# Substitutions in a nanobody designed against a LAGLIDADG homing endonuclease

The target was a LAGLIDADG homing endonuclease from Bacillota.

Target sequence: MYNYNSPNLNRFINRYHYAMPYLYPTTASPNCYRNNRYTTRVKSFSKDEAAAIAVLLGIDFNKSKFDLDEFWMGVNTELEHGKISSQTNVTGDDPIITGKIALAHLNEFPDYYKRLKVLEDEAKAYWNK

Starting nanobody, numbered sequentially along the chain: QVQLVESGGGLVQAGGSLRLSCVVSGSISSNYVMGWYRQAPGKQRELVAAINSIDITYYVDSVKGRFTISKDNAKKTVYLQMNSLKPEDTADYFCNLASILSIFSSVWGQGTQVTVSS

Predicted complex (target, then binder):
């Protein structure tokens, strides 16, 4: 579902300007508002988008044990996990909720997503998926 | 409702300095991020620096140590102090405002051109 106040213009702008442009300013939820988002056709977050999410969440990479690359991997991993099934997509692809999940994991282990990738690759090989 | 107006661009020799300003008109939520982005011809727009409502900052590696983002809450203005400018910094510079209430829709300024000559 595609929902933006200027869909054609937003599509062109979004190809080159990826700072969270999809919804009306007053909504943080992808729920009932017309105007874009939950369908969000977001296939992945760019590194710039991940940086904006991180700064919004108050992540200071100068003090953190993980860097932007780890956070960027994290938000994209969590986005992908949510898209496996609409029934289990608890974030609704919301960048802030997705970012909070990634942050929680990286606070446990700064290399969480590197370790998760190994786990998932081994599991995929075993299950032949 | 919310508008951003950039100023301070211009032509400067390599090694020189410029200070960009972004004035916000309208209401701003208490939890926000403002950023400076740049776009050179034929390139994608890229984040340069960002600052949130409690002064947490981020800089892309290519500008660390040369550029400083700051804000003045009373003037509703965000600054980018650009020192030790290089020809590679030549681009249109854009201010962006996003907030938790407008996470899916952010506001852009019209841009200000910076040209760094060798």
């Amino acid at each position: 579902m595609y929902n933006y106040n200027s869909p054609n213009l937003n599509r062109f702008i979004n190809r080159y300007h990826y700072a969270m442009p999809y919804l009306y300013p007053t909504t943080a939820s992808p729920n009932c508002y017309r105007n874009n988002r939950y369908t969000t056709r977001v296939k992945s977050f760019s590194k710039d988008e991940a940086a904006a999410i991180a700064v919004l969440l108050g992540i200071d990479f100068n003090k953190s044990k993980f860097d932007l690359d780890e956070f960027w991997m994290g938000v994209n991993t969590e986005l992908e996990h949510g898209k496996i099934s609409s029934q289990t997509n608890v974030t609704g692809d919301d960048p802030i909720i997705t970012g909070k999940i990634a942050l929680a994991h990286l606070n446990e282990f700064p290399d969480y997503y590197k370790r998760l990738k190994v786990l998932e690759d081994e599991a995929k090989a075993y299950w032949n998926k | 409702q919310v508008q951003l107006v950039e100023s301070g661009g211009g032509l400067v020799q390599a090694g020189g300095s410029l200070r960009l300003s972004c004035v916000v008109s309208g209401s701003i939520s208490s939890n926000y991020v403002m950023g400076w982005y740049r776009q050179a011809p034929g390139k994608q727009r890229e984040l340069v620096a960002a600052i949130n409502s409690i002064d947490i900052t981020y800089y892309v590696d290519s500008v660390k140590g040369r550029f400083t983002i700051s804000k003045d809450n009373a003037k509703k203005t965000v600054y980018l102090q650009m020192n030790s400018l290089k020809p590679e910094d030549t681009a249109d510079y854009f201010c962006n405002l996003a907030s938790i209430l407008s996470i899916f829709s952010s506001v852009w300024g019209q841009g200000t051109q910076v040209t760094v000559s060798s």

Every structure and outcome described here came from computational prediction, and none was measured in an assay.

1. The first mutant had leucine in place of Asn52, in the binder's CDR2. The asparagine had rested against target Val55 and formed a hydrogen bond to its backbone. The mutant was a far poorer predicted binder than the starting design and was set aside. It could not be placed on the target with confidence. Leucine is close to asparagine in size, but its side chain cannot form hydrogen bonds, so the missing link to the target backbone was a likely cause.

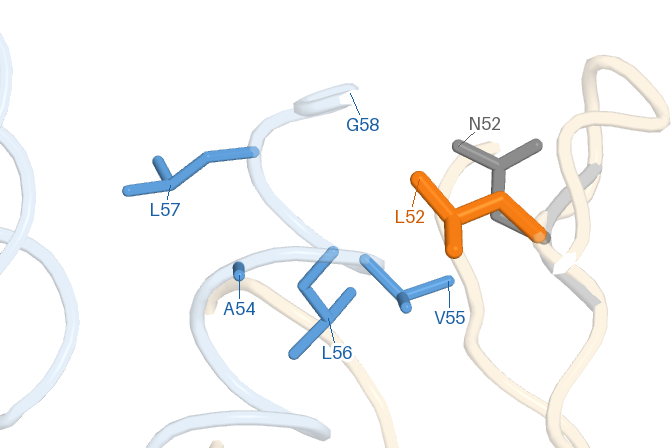
Leucine (orange) in place of Asn52 (gray), overlaid on the earlier pose, with target Ala54, Val55, Leu56, Leu57 and Gly58 in blue. The close-ups each come from a single predicted structure, whose polar contacts are dashed; the text goes by what most predictions agree on, which may be fewer bonds.

2. Serine was tried in place of Asn52, again removing the amide that had bonded to the backbone of target Val55. This mutant scored far below the starting design, and its position on the target was uncertain. Serine can form hydrogen bonds, but it is shorter than asparagine. Taken with the leucine result, this suggested that the site needed both a polar group and the length to deliver it.

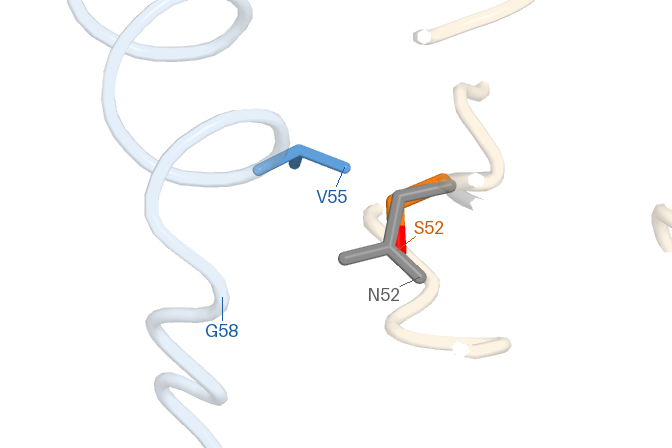
Serine in place of Asn52, overlaid on the earlier pose beside target Val55 and Gly58.

3. Two CDR3 substitutions came together: isoleucine in place of Ser102 and glycine in place of Ser105. Ser102 had made no consistent contact, while Ser105 had hydrogen-bonded to the backbone of target Leu23. The pair came out far behind the starting design in the prediction. The binder shifted, and neither new residue held on to the target, although binder Ile103 gained a contact with target Leu56. The lost hydrogen bond or a looser loop may have been responsible, but the two substitutions could not be judged separately.

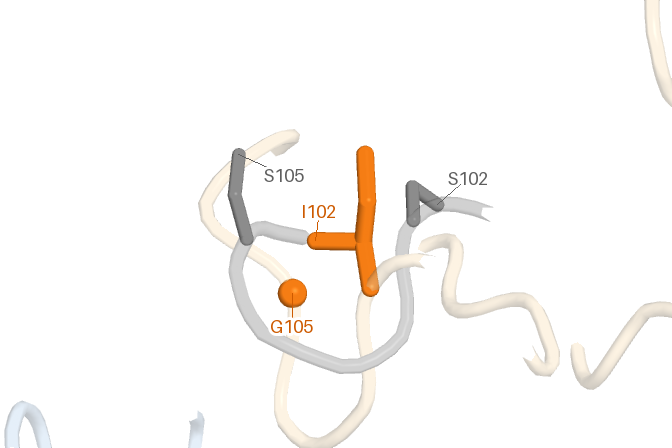
Isoleucine in place of Ser102 and glycine in place of Ser105, with no target residue near enough to draw.

4. Tryptophan went in place of Asn31, a CDR1 residue that had only grazed target Leu56. The substitution was expected to reduce affinity greatly relative to the starting design. No reliable arrangement of the complex emerged. A large aromatic ring can add buried surface where there is room for it, and this edge of the interface may have offered none.

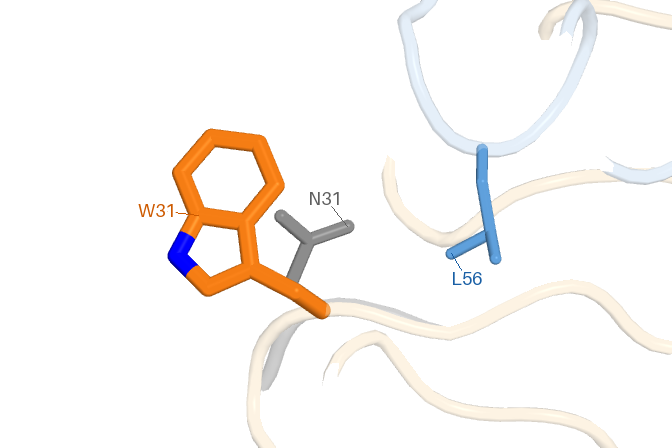
Tryptophan in place of Asn31, overlaid on the earlier pose near target Leu56.

5. This mutant carried leucine in place of Phe104, whose side chain in CDR3 had lain against target Pro95. It was a better predicted binder than the starting design and became the best design so far. Leucine kept the Pro95 contact while the binder settled into a different position. A smaller, branched side chain that was still hydrophobic probably fitted this surface more easily than the flat ring had.

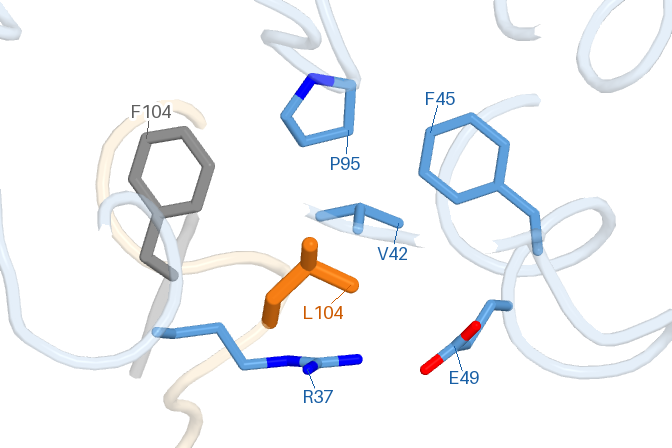
Leucine in place of Phe104, shown in the new pose with target Arg37, Val42, Phe45, Glu49 and Pro95.

6. On the Leu104 design, glycine was introduced in place of Ser105. In this background, the serine had no lasting contact with the target. The mutant scored far below the best design so far. Glycine made no steady contact either, and the binder moved, so the contacts did not explain the loss. Because glycine frees the backbone, one possibility was that serine had helped CDR3 keep its shape.

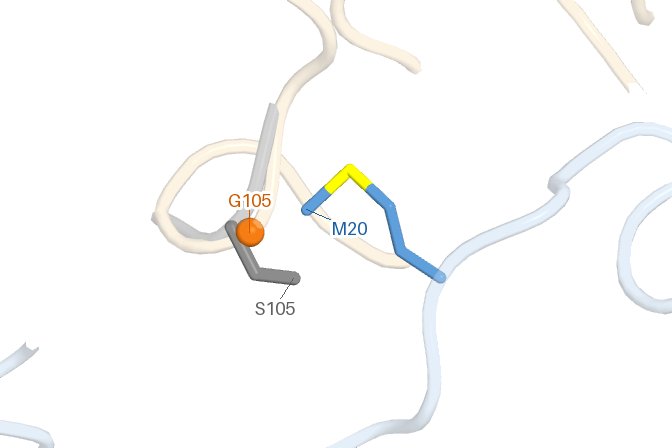
Glycine in place of Ser105, shown in the new pose with target Met20.

7. Glutamine was put in place of Ile51, a CDR2 residue in only faint contact with target Val55. In the prediction, this mutant fell far behind the Leu104 design, and no trustworthy binding position was found. In nanobodies this side chain usually points into the domain's own core. A polar replacement may therefore have disturbed the support for its neighbors, binder Ala50 and Asn52, which both met Val55.

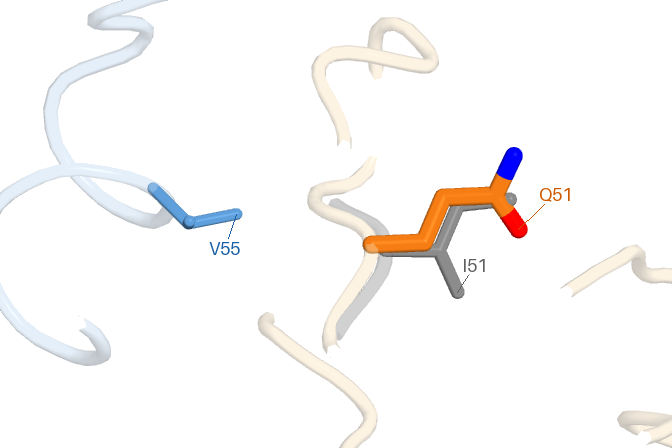
Glutamine in place of Ile51, overlaid on the earlier pose beside target Val55.

8. The next mutant combined valine in place of Ile100 with aspartate in place of Leu104. These CDR3 residues had leaned on target Ile96 and Pro95, respectively. The result was a much poorer predicted binder than the best design so far, with no dependable model of the complex. Valine shortened one hydrophobic side chain and aspartate exchanged the other for a charge. Either could have weakened the fit to this nonpolar patch.

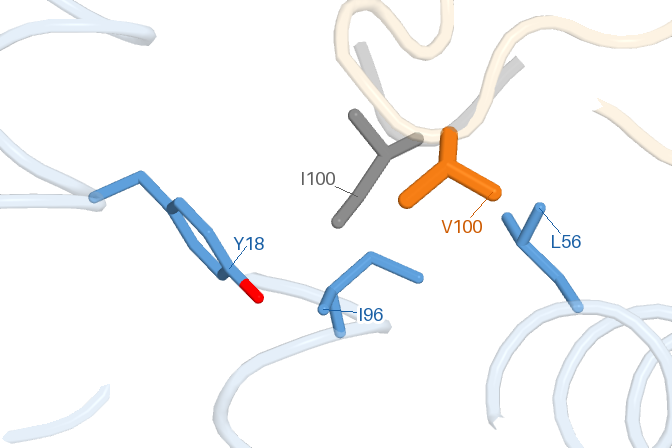
Valine in place of Ile100, overlaid on the earlier pose with target Tyr18, Leu56 and Ile96.

9. Glutamate was tested in place of Ser99, which had lightly brushed target Leu56 from CDR3. Predicted affinity dropped sharply relative to the Leu104 design. The binder's placement was too uncertain to yield contacts. The longer, charged side chain may have been hard to accommodate at this point in the loop, whether because of its bulk or its need for water.

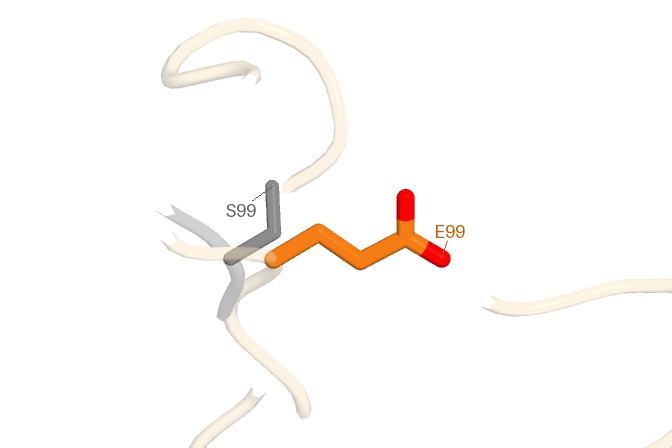
Glutamate in place of Ser99, with no target residue close enough to show.

10. This mutant had tryptophan in place of Tyr58 in CDR2 and arginine in place of Leu101 in CDR3. Tyr58 had covered target Ala51, Val55 and Leu68, whereas Leu101 had no regular partner on the target. The mutant came out far behind the best design so far in the prediction. The binder changed position, and neither new side chain engaged the target consistently. Losing the tyrosine's hydrophobic contacts was a plausible cause, though the arginine could also have contributed.

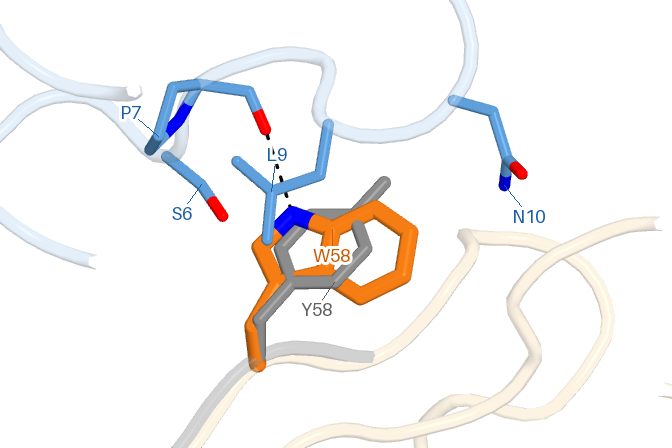
Tryptophan in place of Tyr58, shown in the new pose with target Ser6, Pro7, Leu9 and Asn10.

11. Serine went in place of Leu104, removing the side chain that had sat against target Pro95. This single substitution was expected to reduce affinity greatly compared with the best design so far. The prediction gave no convincing binding position. Since both phenylalanine and leucine had made the Pro95 contact, a small polar residue probably offered too little hydrophobic surface to hold this part of CDR3 on the target.

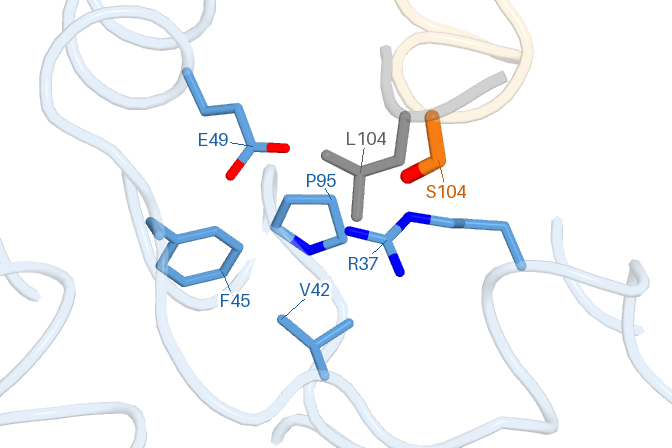
Serine in place of Leu104, overlaid on the earlier pose with target Arg37, Val42, Phe45, Glu49 and Pro95.

12. Serine in place of Leu104 was then paired with aspartate in place of Ser105. Of the old residues, only the leucine had a steady partner, target Pro95. The double mutant scored far below the Leu104 design and could not be positioned reliably. Serine at 104 had already caused a large loss alone. The aspartate failed to rescue it, and its own effect remained unknown.

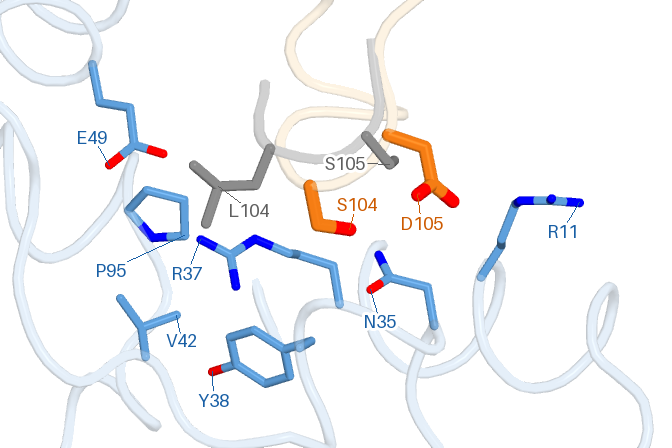
Serine in place of Leu104 and aspartate in place of Ser105, with target Arg11, Asn35, Arg37, Tyr38, Val42, Glu49 and Pro95.

13. Another pairing put serine in place of Tyr58 and glycine in place of Leu104. The tyrosine had contacted target Ala51, Val55 and Leu68, and the leucine had met target Pro95. Against the best design so far, this was a far poorer predicted binder, and its placement was unresolved. Stripping large side chains from both CDR2 and CDR3 probably removed too much nonpolar contact, although the share due to each was unclear.

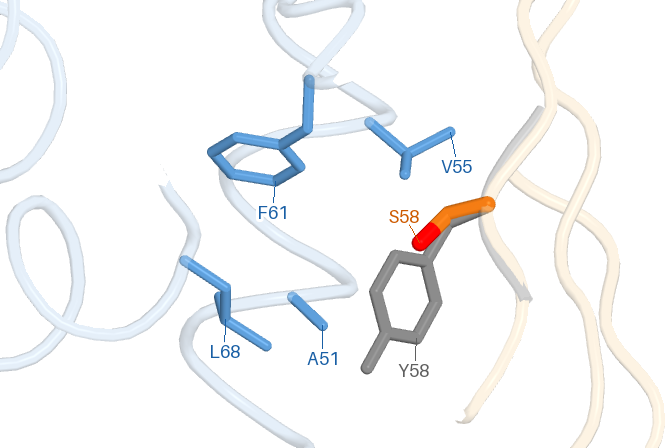
Serine in place of Tyr58, overlaid on the earlier pose with target Ala51, Val55, Phe61 and Leu68.

14. Glutamate was introduced in place of Ile100, the CDR3 residue that had rested on target Ile96. The mutant came out ahead in the prediction and became the best design so far, carrying both Glu100 and Leu104. Glutamate kept the Ile96 contact and also reached target Leu56. Its methylene groups can lie along nonpolar residues while the charged tip stays exposed, which may explain the gain. Nearby target Lys100 might also have favored a negative charge, but no salt bridge was established.

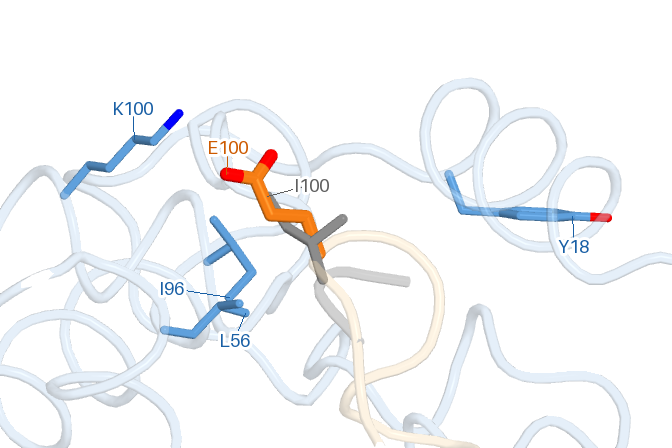
Glutamate in place of binder Ile100, with target Tyr18, Leu56, Ile96 and Lys100.

15. Glutamine in place of Ile51 was tried on the design carrying Glu100 and Leu104. Here too, the isoleucine had only skimmed target Val55. The mutant scored far below the best design so far. Glutamine retained the faint contact, but the binder shifted and its Ile103 lost contact with target Ile96. That a CDR2 substitution cost a CDR3 contact fitted the idea that Ile51 supported the binding surface from within.

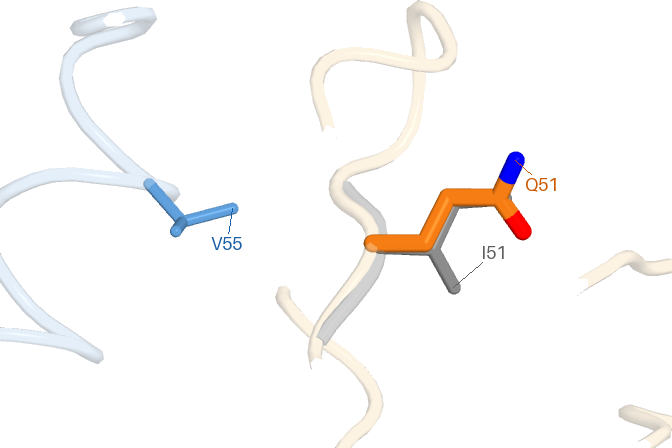
Glutamine in place of Ile51, shown in the new pose beside target Val55.

16. In CDR1, isoleucine went in place of Tyr32, which had made marginal contact with target Leu56. The mutant scored about level with the best design so far, and the substitution was not kept. Isoleucine touched Leu56 just as lightly, while binder Leu104 picked up a contact with target Phe45. The aromatic ring at position 32 therefore seemed dispensable, and the extra contact brought no clear net benefit.

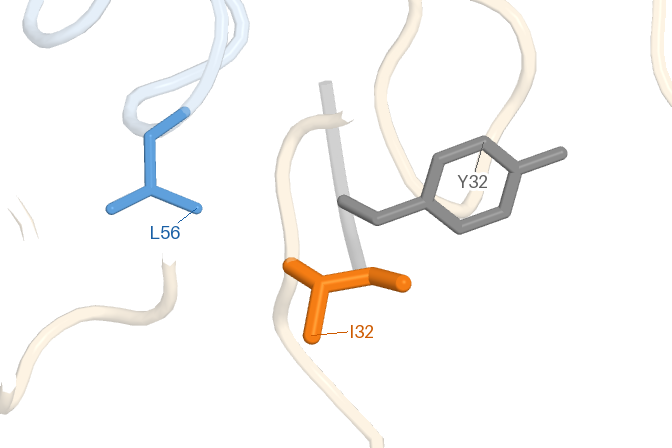
Isoleucine in place of Tyr32, with target Leu56.

17. This mutant combined threonine in place of Ser99 with glycine in place of Ser106, both in CDR3. Ser99 had just reached target Leu56, and Ser106 had no persistent contact. The pair was expected to enhance affinity over the best design so far, and both substitutions were kept. Threonine still only brushed Leu56, and glycine found no steady partner. However, the binder shifted, bringing its Ile103 against target Leu56 and its Leu104 against target Phe45 and Glu49. The benefit was probably indirect, through a reseating of the loop, and could not be assigned to either substitution alone.

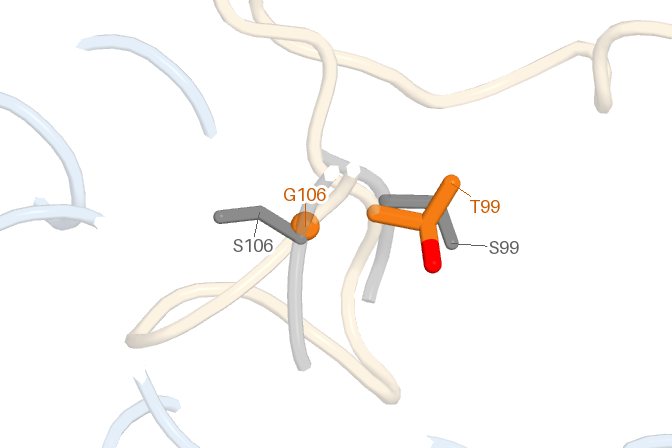
Threonine in place of Ser99 and glycine in place of Ser106, with no target residue near enough to draw.

Mutant 17 was the best design overall. It carried threonine in place of Ser99, glutamate in place of Ile100, leucine in place of Phe104 and glycine in place of Ser106. It was a far better predicted binder than the starting nanobody, and its interface was modelled with confidence.

Final sequence: QVQLVESGGGLVQAGGSLRLSCVVSGSISSNYVMGWYRQAPGKQRELVAAINSIDITYYVDSVKGRFTISKDNAKKTVYLQMNSLKPEDTADYFCNLATELSILSGVWGQGTQVTVSS

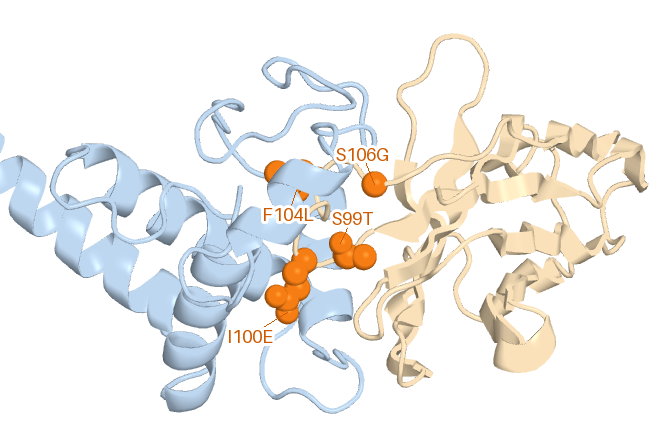
The whole final complex, with the target in pale blue, the binder in pale orange and the side chains that differ from the start as orange spheres.

The predictions favored a binder that preserved its contacts around target Val55 and Leu56. Binder Val33, Ala50 and Tyr58 covered this hydrophobic stretch of helix, and Asn52 supplied a hydrogen bond to the target backbone, a role that neither leucine nor serine appeared able to fill. On the flanks, binder Leu47 contacted target Asp48 and bonded to it through its own backbone, while binder Ile56 met target Gly58 and Asp60. Positions 33, 47, 50 and 56 were never varied, and Tyr58 was changed only alongside other residues, so their preferences were less certain.

In CDR3, the predictions favored aliphatic side chains at positions 103 and 104. Ile103, itself never varied, ended up against target Ala52, Ile53, Leu56, Pro95 and Ile96. Leu104 lay against target Val42, Phe45, Glu49 and Pro95, and leucine was preferred there to both phenylalanine and serine. Glutamate was favored over isoleucine at 100, and Thr99 and Gly106 were favored as a pair.

The substitutions to avoid, by these predictions, included small or polar residues at 104 and the loss of the amide at 52. Tryptophan at 31, glutamine at 51, glutamate at 99 and glycine at 105 were also strongly disfavored, even though the residues they replaced had little contact with the target. A position that hardly touched this target was not necessarily free to change.